User: Which surface of this MarR family transcriptional regulator from Lactobacillaceae does the minibinder cover?

Target: MDGRKISDLVRSIGIKQRMMADTHLRELGINAVQGRVIGYIADHQDHGVIQRELATAVQRRSASITSVLQGLEKRGLIERRVPADNGRNKQLYLTAAGQALVLQYDSLAAKINGQTVAGLTDAEMTAAVKLLTRINQNLPEI

Starting binder: SEARERARALLDEYLKTAKTIREIVVAFAAALIEIEEELGDPEEALRILRELGDEYIRTTTSLTPEEKEELRENYRDAVAMFKRKQRERNQ

The two are predicted to dock like this:
């Protein structure tokens, strides 16, 4: 048995999950890039997030990120703060509305994860994690 | 009751732009986050927003009964995620 069936399934699962996530993101009024930006800020804002690191983290040009951030700020989902000791490097934070949107995004992600493993036993899930981890490790880092 | 009145005002403001069930849940979650930050008491903030949510579902004329049930389910999911994030923050 070659690996074609496994590769086809991994690709199909990824496409299905992405389509589910895109549908829910659209219902929240954000696109995939905006979701990645908001998620990154949610994860890193405790020690400050500057725009340049966002461009790197989401693999986008700095000019493109400026437009995304302007849109999120105009919608009241993020805010910029000037550090008291350094007025040059504005830092990015989620507003309460941005945090609420992240809660919904995480809830949708949990739903997708639940649907993905629906009907699997704990033993089956443990085996799947082990096998998929091994498969993932065979491929080069991105 | 002062916290409840502020929570209602925040919720009303957020609901002005909420058009879908998911946007309504976002509105409730945003009000919850702001009230929790002000009170410093996640459980009281949850109690207040649950009461306002029950009142909204009971009194709103803009949702069908099916939409109200969808809202209840999504609200419970959002509350569960809020509690999970609170535990992670406290670790």

Advisor: The site is a helical surface comprising the target's Glu27, Leu28 and much of the stretch from Ala96 to Lys111, where alanines and leucines mix with polar and charged residues. All structures and outcomes here are computed predictions, untested by experiment.

User: Each step modifies the best design so far, the template. What does E23M/A29L do in binder helix 2?

Advisor: It is predicted to strengthen binding greatly, and becomes the template. The starting binder has no reliable placement, but now Met23 rests against target Leu28, and Leu29 against target Ala100 and Gln104. Added hydrophobic surface probably seats the helix, though neither swap can be credited alone.

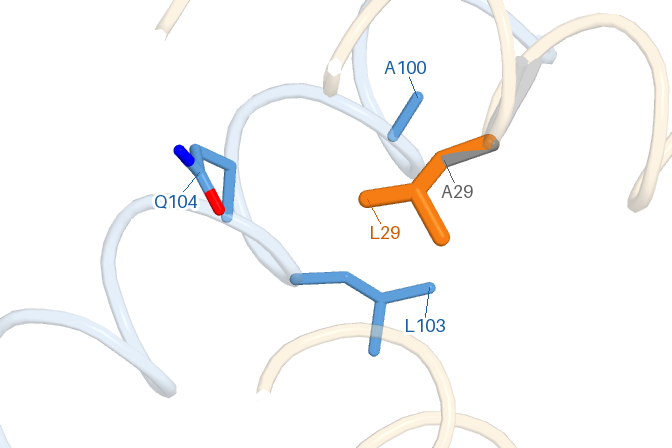
A29L, with the old side chain gray, the new one orange, and target Ala100, Leu103 and Gln104 blue. Here and below, any dashes link polar atoms that lie close in one sampled model; a bond that most other predictions lack is treated as absent in the text.

User: What about L29V/N74S?

Advisor: Predicted affinity falls sharply, so the template stays. The shorter Val29 reaches target Ala100 but misses Gln104, while Ser74 in helix 4 loses the asparagine's hydrogen bond to target Lys111. Both positions may need the longer reach.

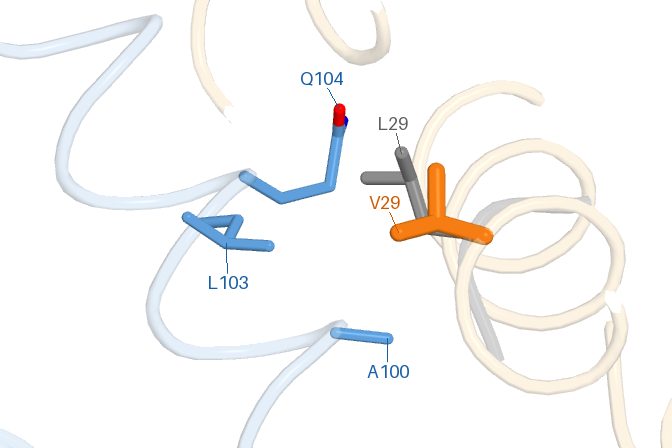
L29V beside target Ala100, Leu103 and Gln104.

User: And A30W/A78H?

Advisor: This is predicted to bind far worse. In the template, Ala30 only grazes target Ala96, Ala97 and Ala100, as Ala78 does target Gln104 and Ser107. With rings at both positions the binder cannot be placed confidently, suggesting that light contact need not mean spare room.

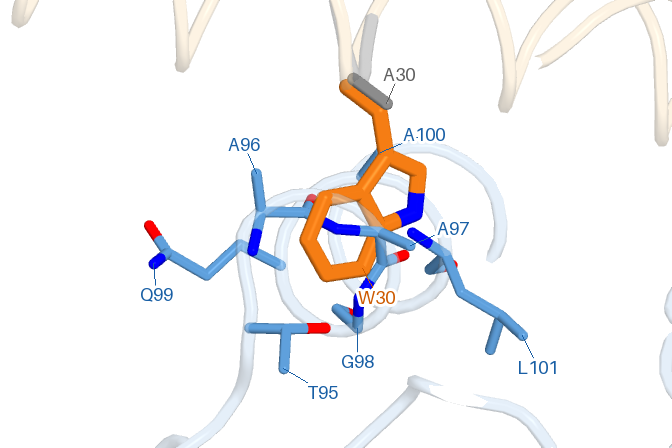
A30W overlaid on the template's pose, with target residues Thr95 through Leu101.

User: How does I33A/F82W fare?

Advisor: The predicted effect is strongly negative, with no dependable bound arrangement. The template's Ile33 lies across target Ala96, Gln99, Ala100 and Leu103, and its Phe82 meets that same leucine from helix 4. Alanine may leave a hollow in this cluster, while tryptophan may crowd it.

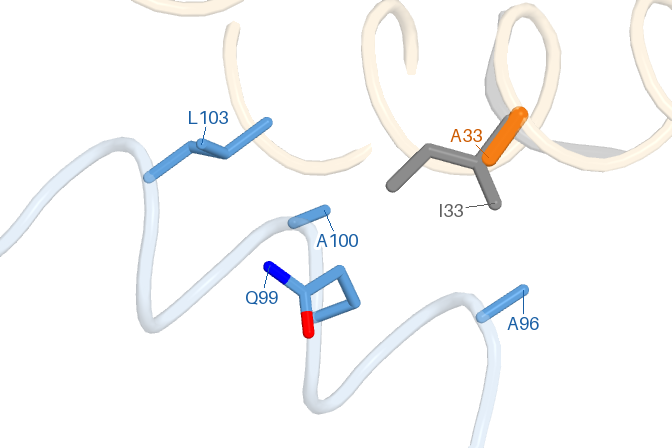
I33A among target Ala96, Gln99, Ala100 and Leu103.

User: What happens with M23R/A30L?

Advisor: It is expected to reduce affinity greatly, and the binder's position becomes uncertain. Arginine puts a charge where Met23 covers the target's hydrophobic Leu28, and leucine adds bulk opposite the target's alanines. Either could be responsible.

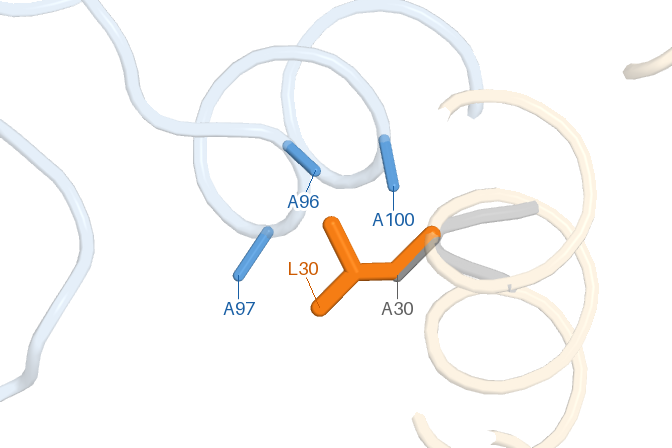
A30L superimposed on the template's pose, near target Ala96, Ala97 and Ala100.

User: And I33M/E73Q?

Advisor: The pair is predicted to weaken binding substantially. Met33 keeps target Gln99, Ala100 and Leu103 but loses Ala96, and binder Leu29 slips off target Gln104. Gln73 gives up only a faint touch on target Lys111. Branched isoleucine may fit better than flexible methionine, though removing a negative charge near the lysine could also matter.

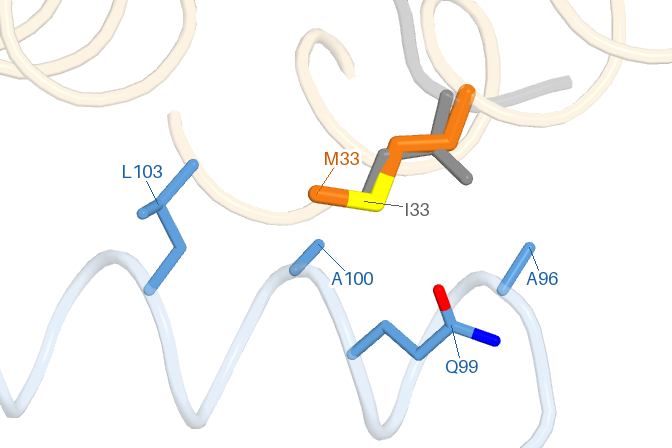
I33M with target Ala96, Gln99, Ala100 and Leu103.

User: What comes of V26F/M81D?

Advisor: Predicted affinity drops steeply, and no convincing complex emerges. The template's Val26 nestles among target Ala100, Leu101 and Gln104, where phenylalanine may not fit. Its Met81 spans target Leu103, Asp106 and Ser107, so aspartate would trade nonpolar packing for a charge that repels Asp106.

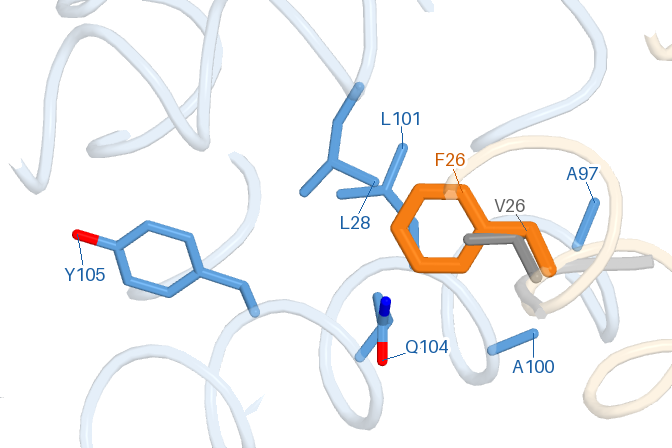
V26F laid onto the template's pose, amid target Leu28, Ala97, Ala100, Leu101, Gln104 and Tyr105.

User: How about T20R/D77Q?

Advisor: This variant is predicted to bind much worse. Thr20, in a binder loop, hydrogen-bonds to the backbone of target Glu27, whereas arginine merely brushes target Arg26 and Glu27. Neutral Gln77 cannot keep the aspartate's salt bridge to target Lys111. Binder Val26 also loses target Ala100 and Gln104, so these polar links may help position the central packing.

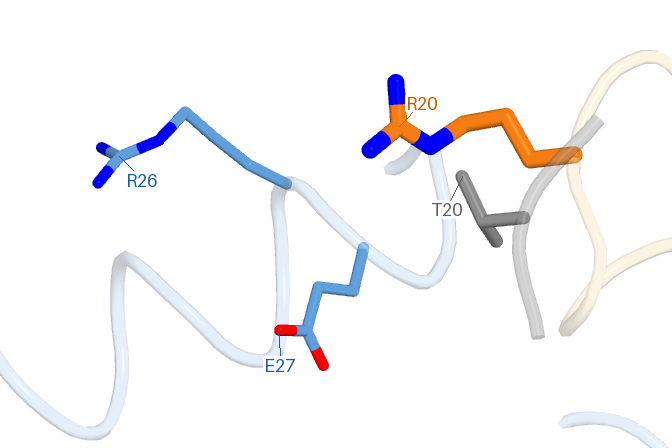
T20R next to target Arg26 and Glu27.

User: What does A30Y/M81L do?

Advisor: Its predicted effect is heavily negative, leaving the binding mode unresolved. Tyrosine again puts bulk against the target's alanines. Leucine stays hydrophobic but may not follow methionine's path along target Leu103, Asp106 and Ser107; its own cost cannot be separated here.

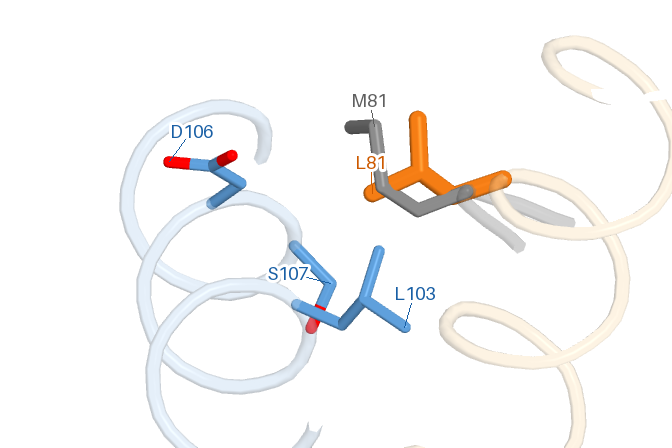
M81L overlaid on the template's pose, beside target Leu103, Asp106 and Ser107.

User: And V26S/K85E?

Advisor: These swaps are expected to reduce affinity severely, with no trustworthy placement. Serine removes valine's nonpolar bulk from the middle of the site. The template's Lys85, in helix 4, leans on target Leu103 and forms a salt bridge with target Asp106, which glutamate would probably repel.

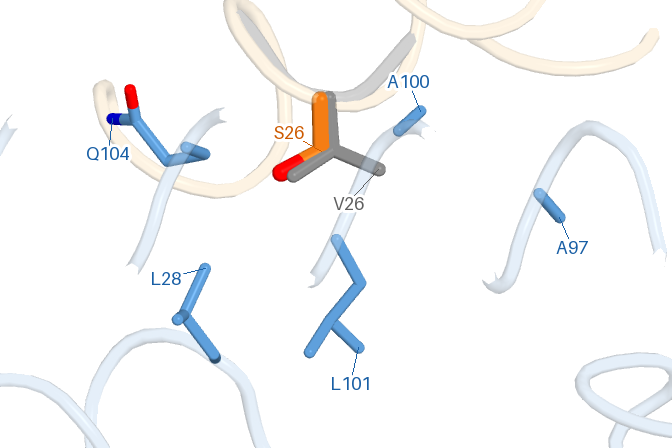
V26S set onto the template's pose, with target Leu28, Ala97, Ala100, Leu101 and Gln104.

User: Where does V25S/L29F lead?

Advisor: Predicted affinity is about unchanged, and the template is kept. Ser25 replaces packing against target Gln104 with a hydrogen bond to it. Phe29 holds target Ala100 and exchanges Gln104 for Leu103. These trades may balance, and a phenyl ring appears tolerable here, at least alongside Ser25.

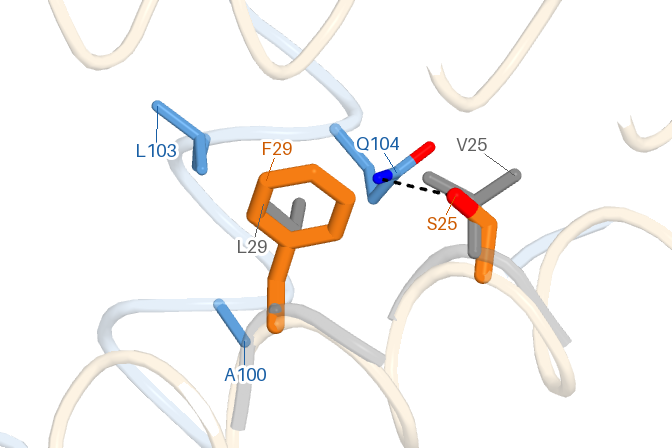
V25S/L29F facing target Ala100, Leu103 and Gln104.

User: What about V26I/L29Y?

Advisor: This step is predicted to weaken binding greatly, and the binder finds no clear seat. Isoleucine adds a carbon where Val26 already meets target Ala100, Leu101 and Gln104. Tyrosine resembles the tolerated phenylalanine, but its hydroxyl may be costly to bury, and binder Ser25 is absent. The cause remains ambiguous.

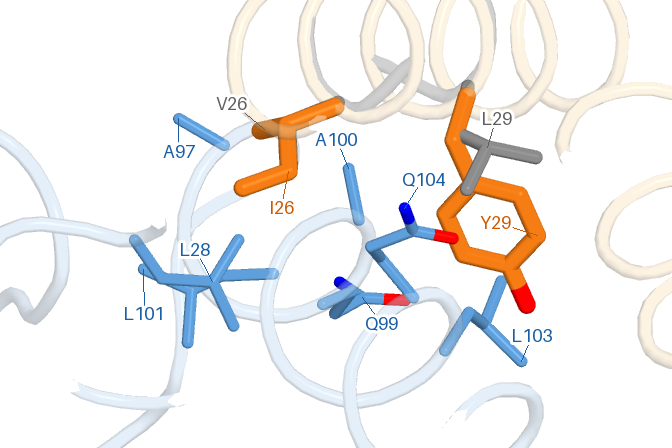
V26I/L29Y superimposed on the template's pose, with target residues including Ala100, Leu101, Leu103 and Gln104.

User: And A30G/E73L?

Advisor: It is predicted to bind worse, though less drastically. Gly30 still skims the target's alanines, and Leu73 has no lasting contact. Binder Arg22 gains a hydrogen bond to target Gln104, but binder Leu29, Glu34 and Met81 lose packing on target Gln104, Ala96 and Asp106, respectively. Glycine's flexibility may loosen helix 2, although the other swap could contribute.

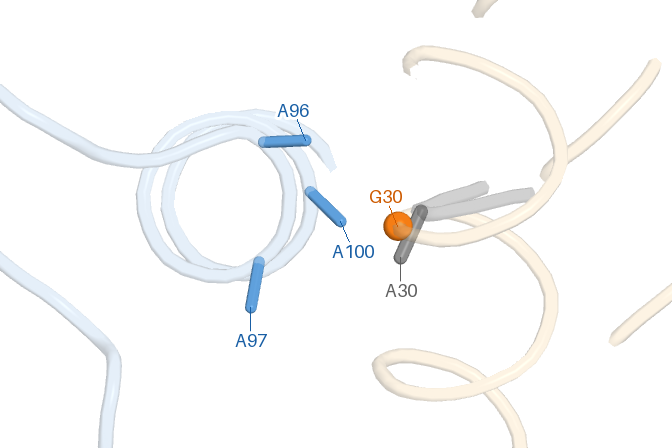
A30G opposite target Ala96, Ala97 and Ala100.

User: How does R22F/E37S fare?

Advisor: It is expected to enhance affinity, and becomes the new template. Arg22, in helix 2, forms a salt bridge with target Glu27 but sits near the target's like-charged Lys111. Phe22 keeps the packing on target Glu27 and Leu108 without either charge interaction, and binder Asp77 gains a backbone hydrogen bond with target Ser107. Relieved repulsion may help, but E37S could too, although neither residue there steadily touches the target.

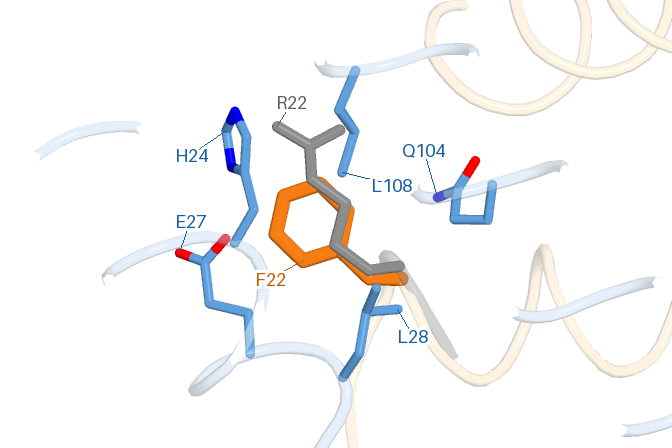
R22F among target His24, Glu27, Leu28, Gln104 and Leu108.

User: What does L29W/I33M do to that template?

Advisor: Predicted affinity falls a long way, with no reliable docking. Tryptophan may be too large for leucine's place against target Ala100 and Gln104. Methionine at binder position 33 also features in an earlier loss, so either swap is suspect.

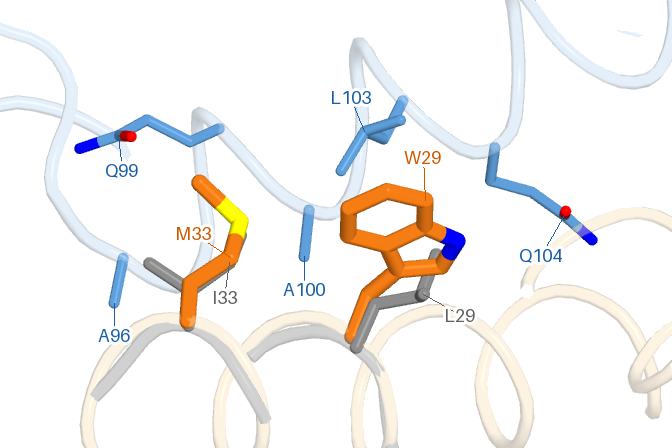
L29W/I33M laid onto the template's pose, with target Ala96, Gln99, Ala100, Leu103 and Gln104.

User: And T20I/F22L?

Advisor: The predicted effect is strongly negative. Leu22 still meets target Glu27 and Leu108 and adds Leu28, but Ile20, lacking threonine's hydroxyl, loses the hydrogen bond to the target's Glu27 backbone. That bond is the likelier explanation, consistent with T20R, though neither step isolates it.

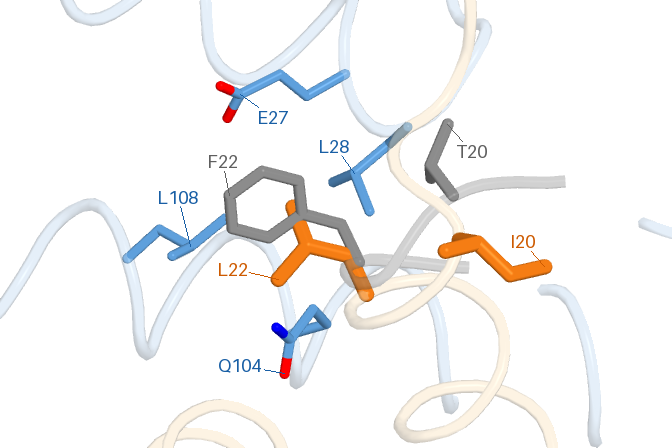
T20I/F22L near target Glu27, Leu28, Gln104 and Leu108.

User: What happens with E73K/K85R?

Advisor: It is predicted to bind about equally well, so the template stands. Arg85 preserves both the packing on target Leu103 and the salt bridge to target Asp106, suggesting that either positive side chain serves. Lys73 loses only a marginal contact with target Lys111.

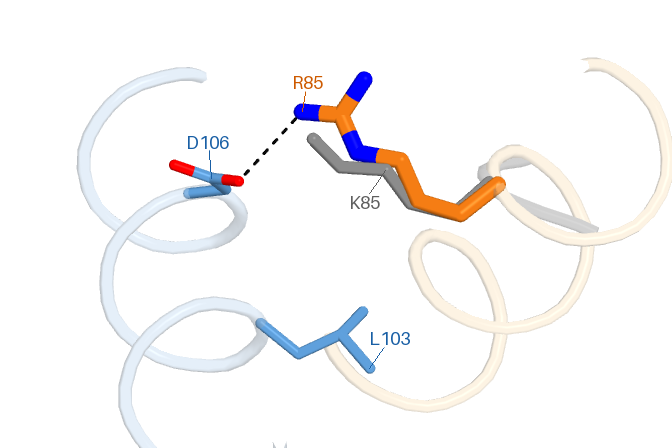
K85R beside target Leu103 and Asp106.

User: How about F22N/R47E?

Advisor: Predicted affinity rises, and both swaps are kept. Asn22 hydrogen-bonds to target Glu27 and Gln104 while packing against target Glu27, Leu28 and Leu108, although binder Asp77 loses its backbone bond with target Ser107. An amide can both donate and accept hydrogen bonds, which plausibly suits this partly polar spot. Binder position 47, in helix 3, has no stable target contact before or after, so contacts cannot reveal what its charge reversal contributes.

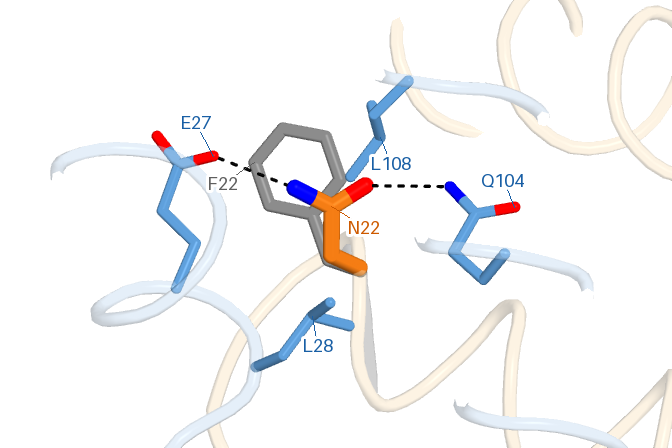
F22N with target Glu27, Leu28, Gln104 and Leu108.

User: Which design comes out best overall?

Advisor: The one carrying R22N/E23M/A29L/E37S/R47E, which has a confidently modelled interface and is predicted to bind far better than the start.

Its sequence: SEARERARALLDEYLKTAKTINMIVVAFLAALIEIESELGDPEEALEILRELGDEYIRTTTSLTPEEKEELRENYRDAVAMFKRKQRERNQ

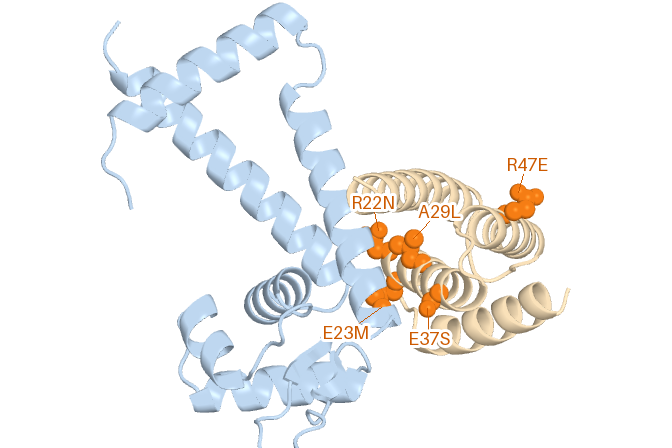
The whole final complex, with the target pale blue, the binder pale orange and side chains that differ from the start as orange spheres.

User: What does this target want from a binder?

Advisor: The predictions favor two helices with a closely fitted hydrophobic center, though the paired swaps make each position's preference an inference. On binder helix 2, Met23 covers target Leu28, compact Val26 sits against target Ala100, Leu101 and Gln104, and Leu29 and branched Ile33 flank target Ala100. From helix 4, Met81 and Phe82 meet target Leu103.

Around that center, they favor matched polar partners: binder Thr20 for the target's Glu27 backbone, Asn22 for target Glu27 and Gln104, Asn74 and Asp77 for target Lys111, and lysine or arginine at 85 for target Asp106.

They argue against bulky residues at binder position 30, and probably glycine too. Other changes to avoid in the binder are enlarging Val26, shrinking Leu29 or Ile33, placing tyrosine or tryptophan at 29 or methionine at 33, making positions 23, 26 or 81 polar, and removing the surrounding polar links without replacing them.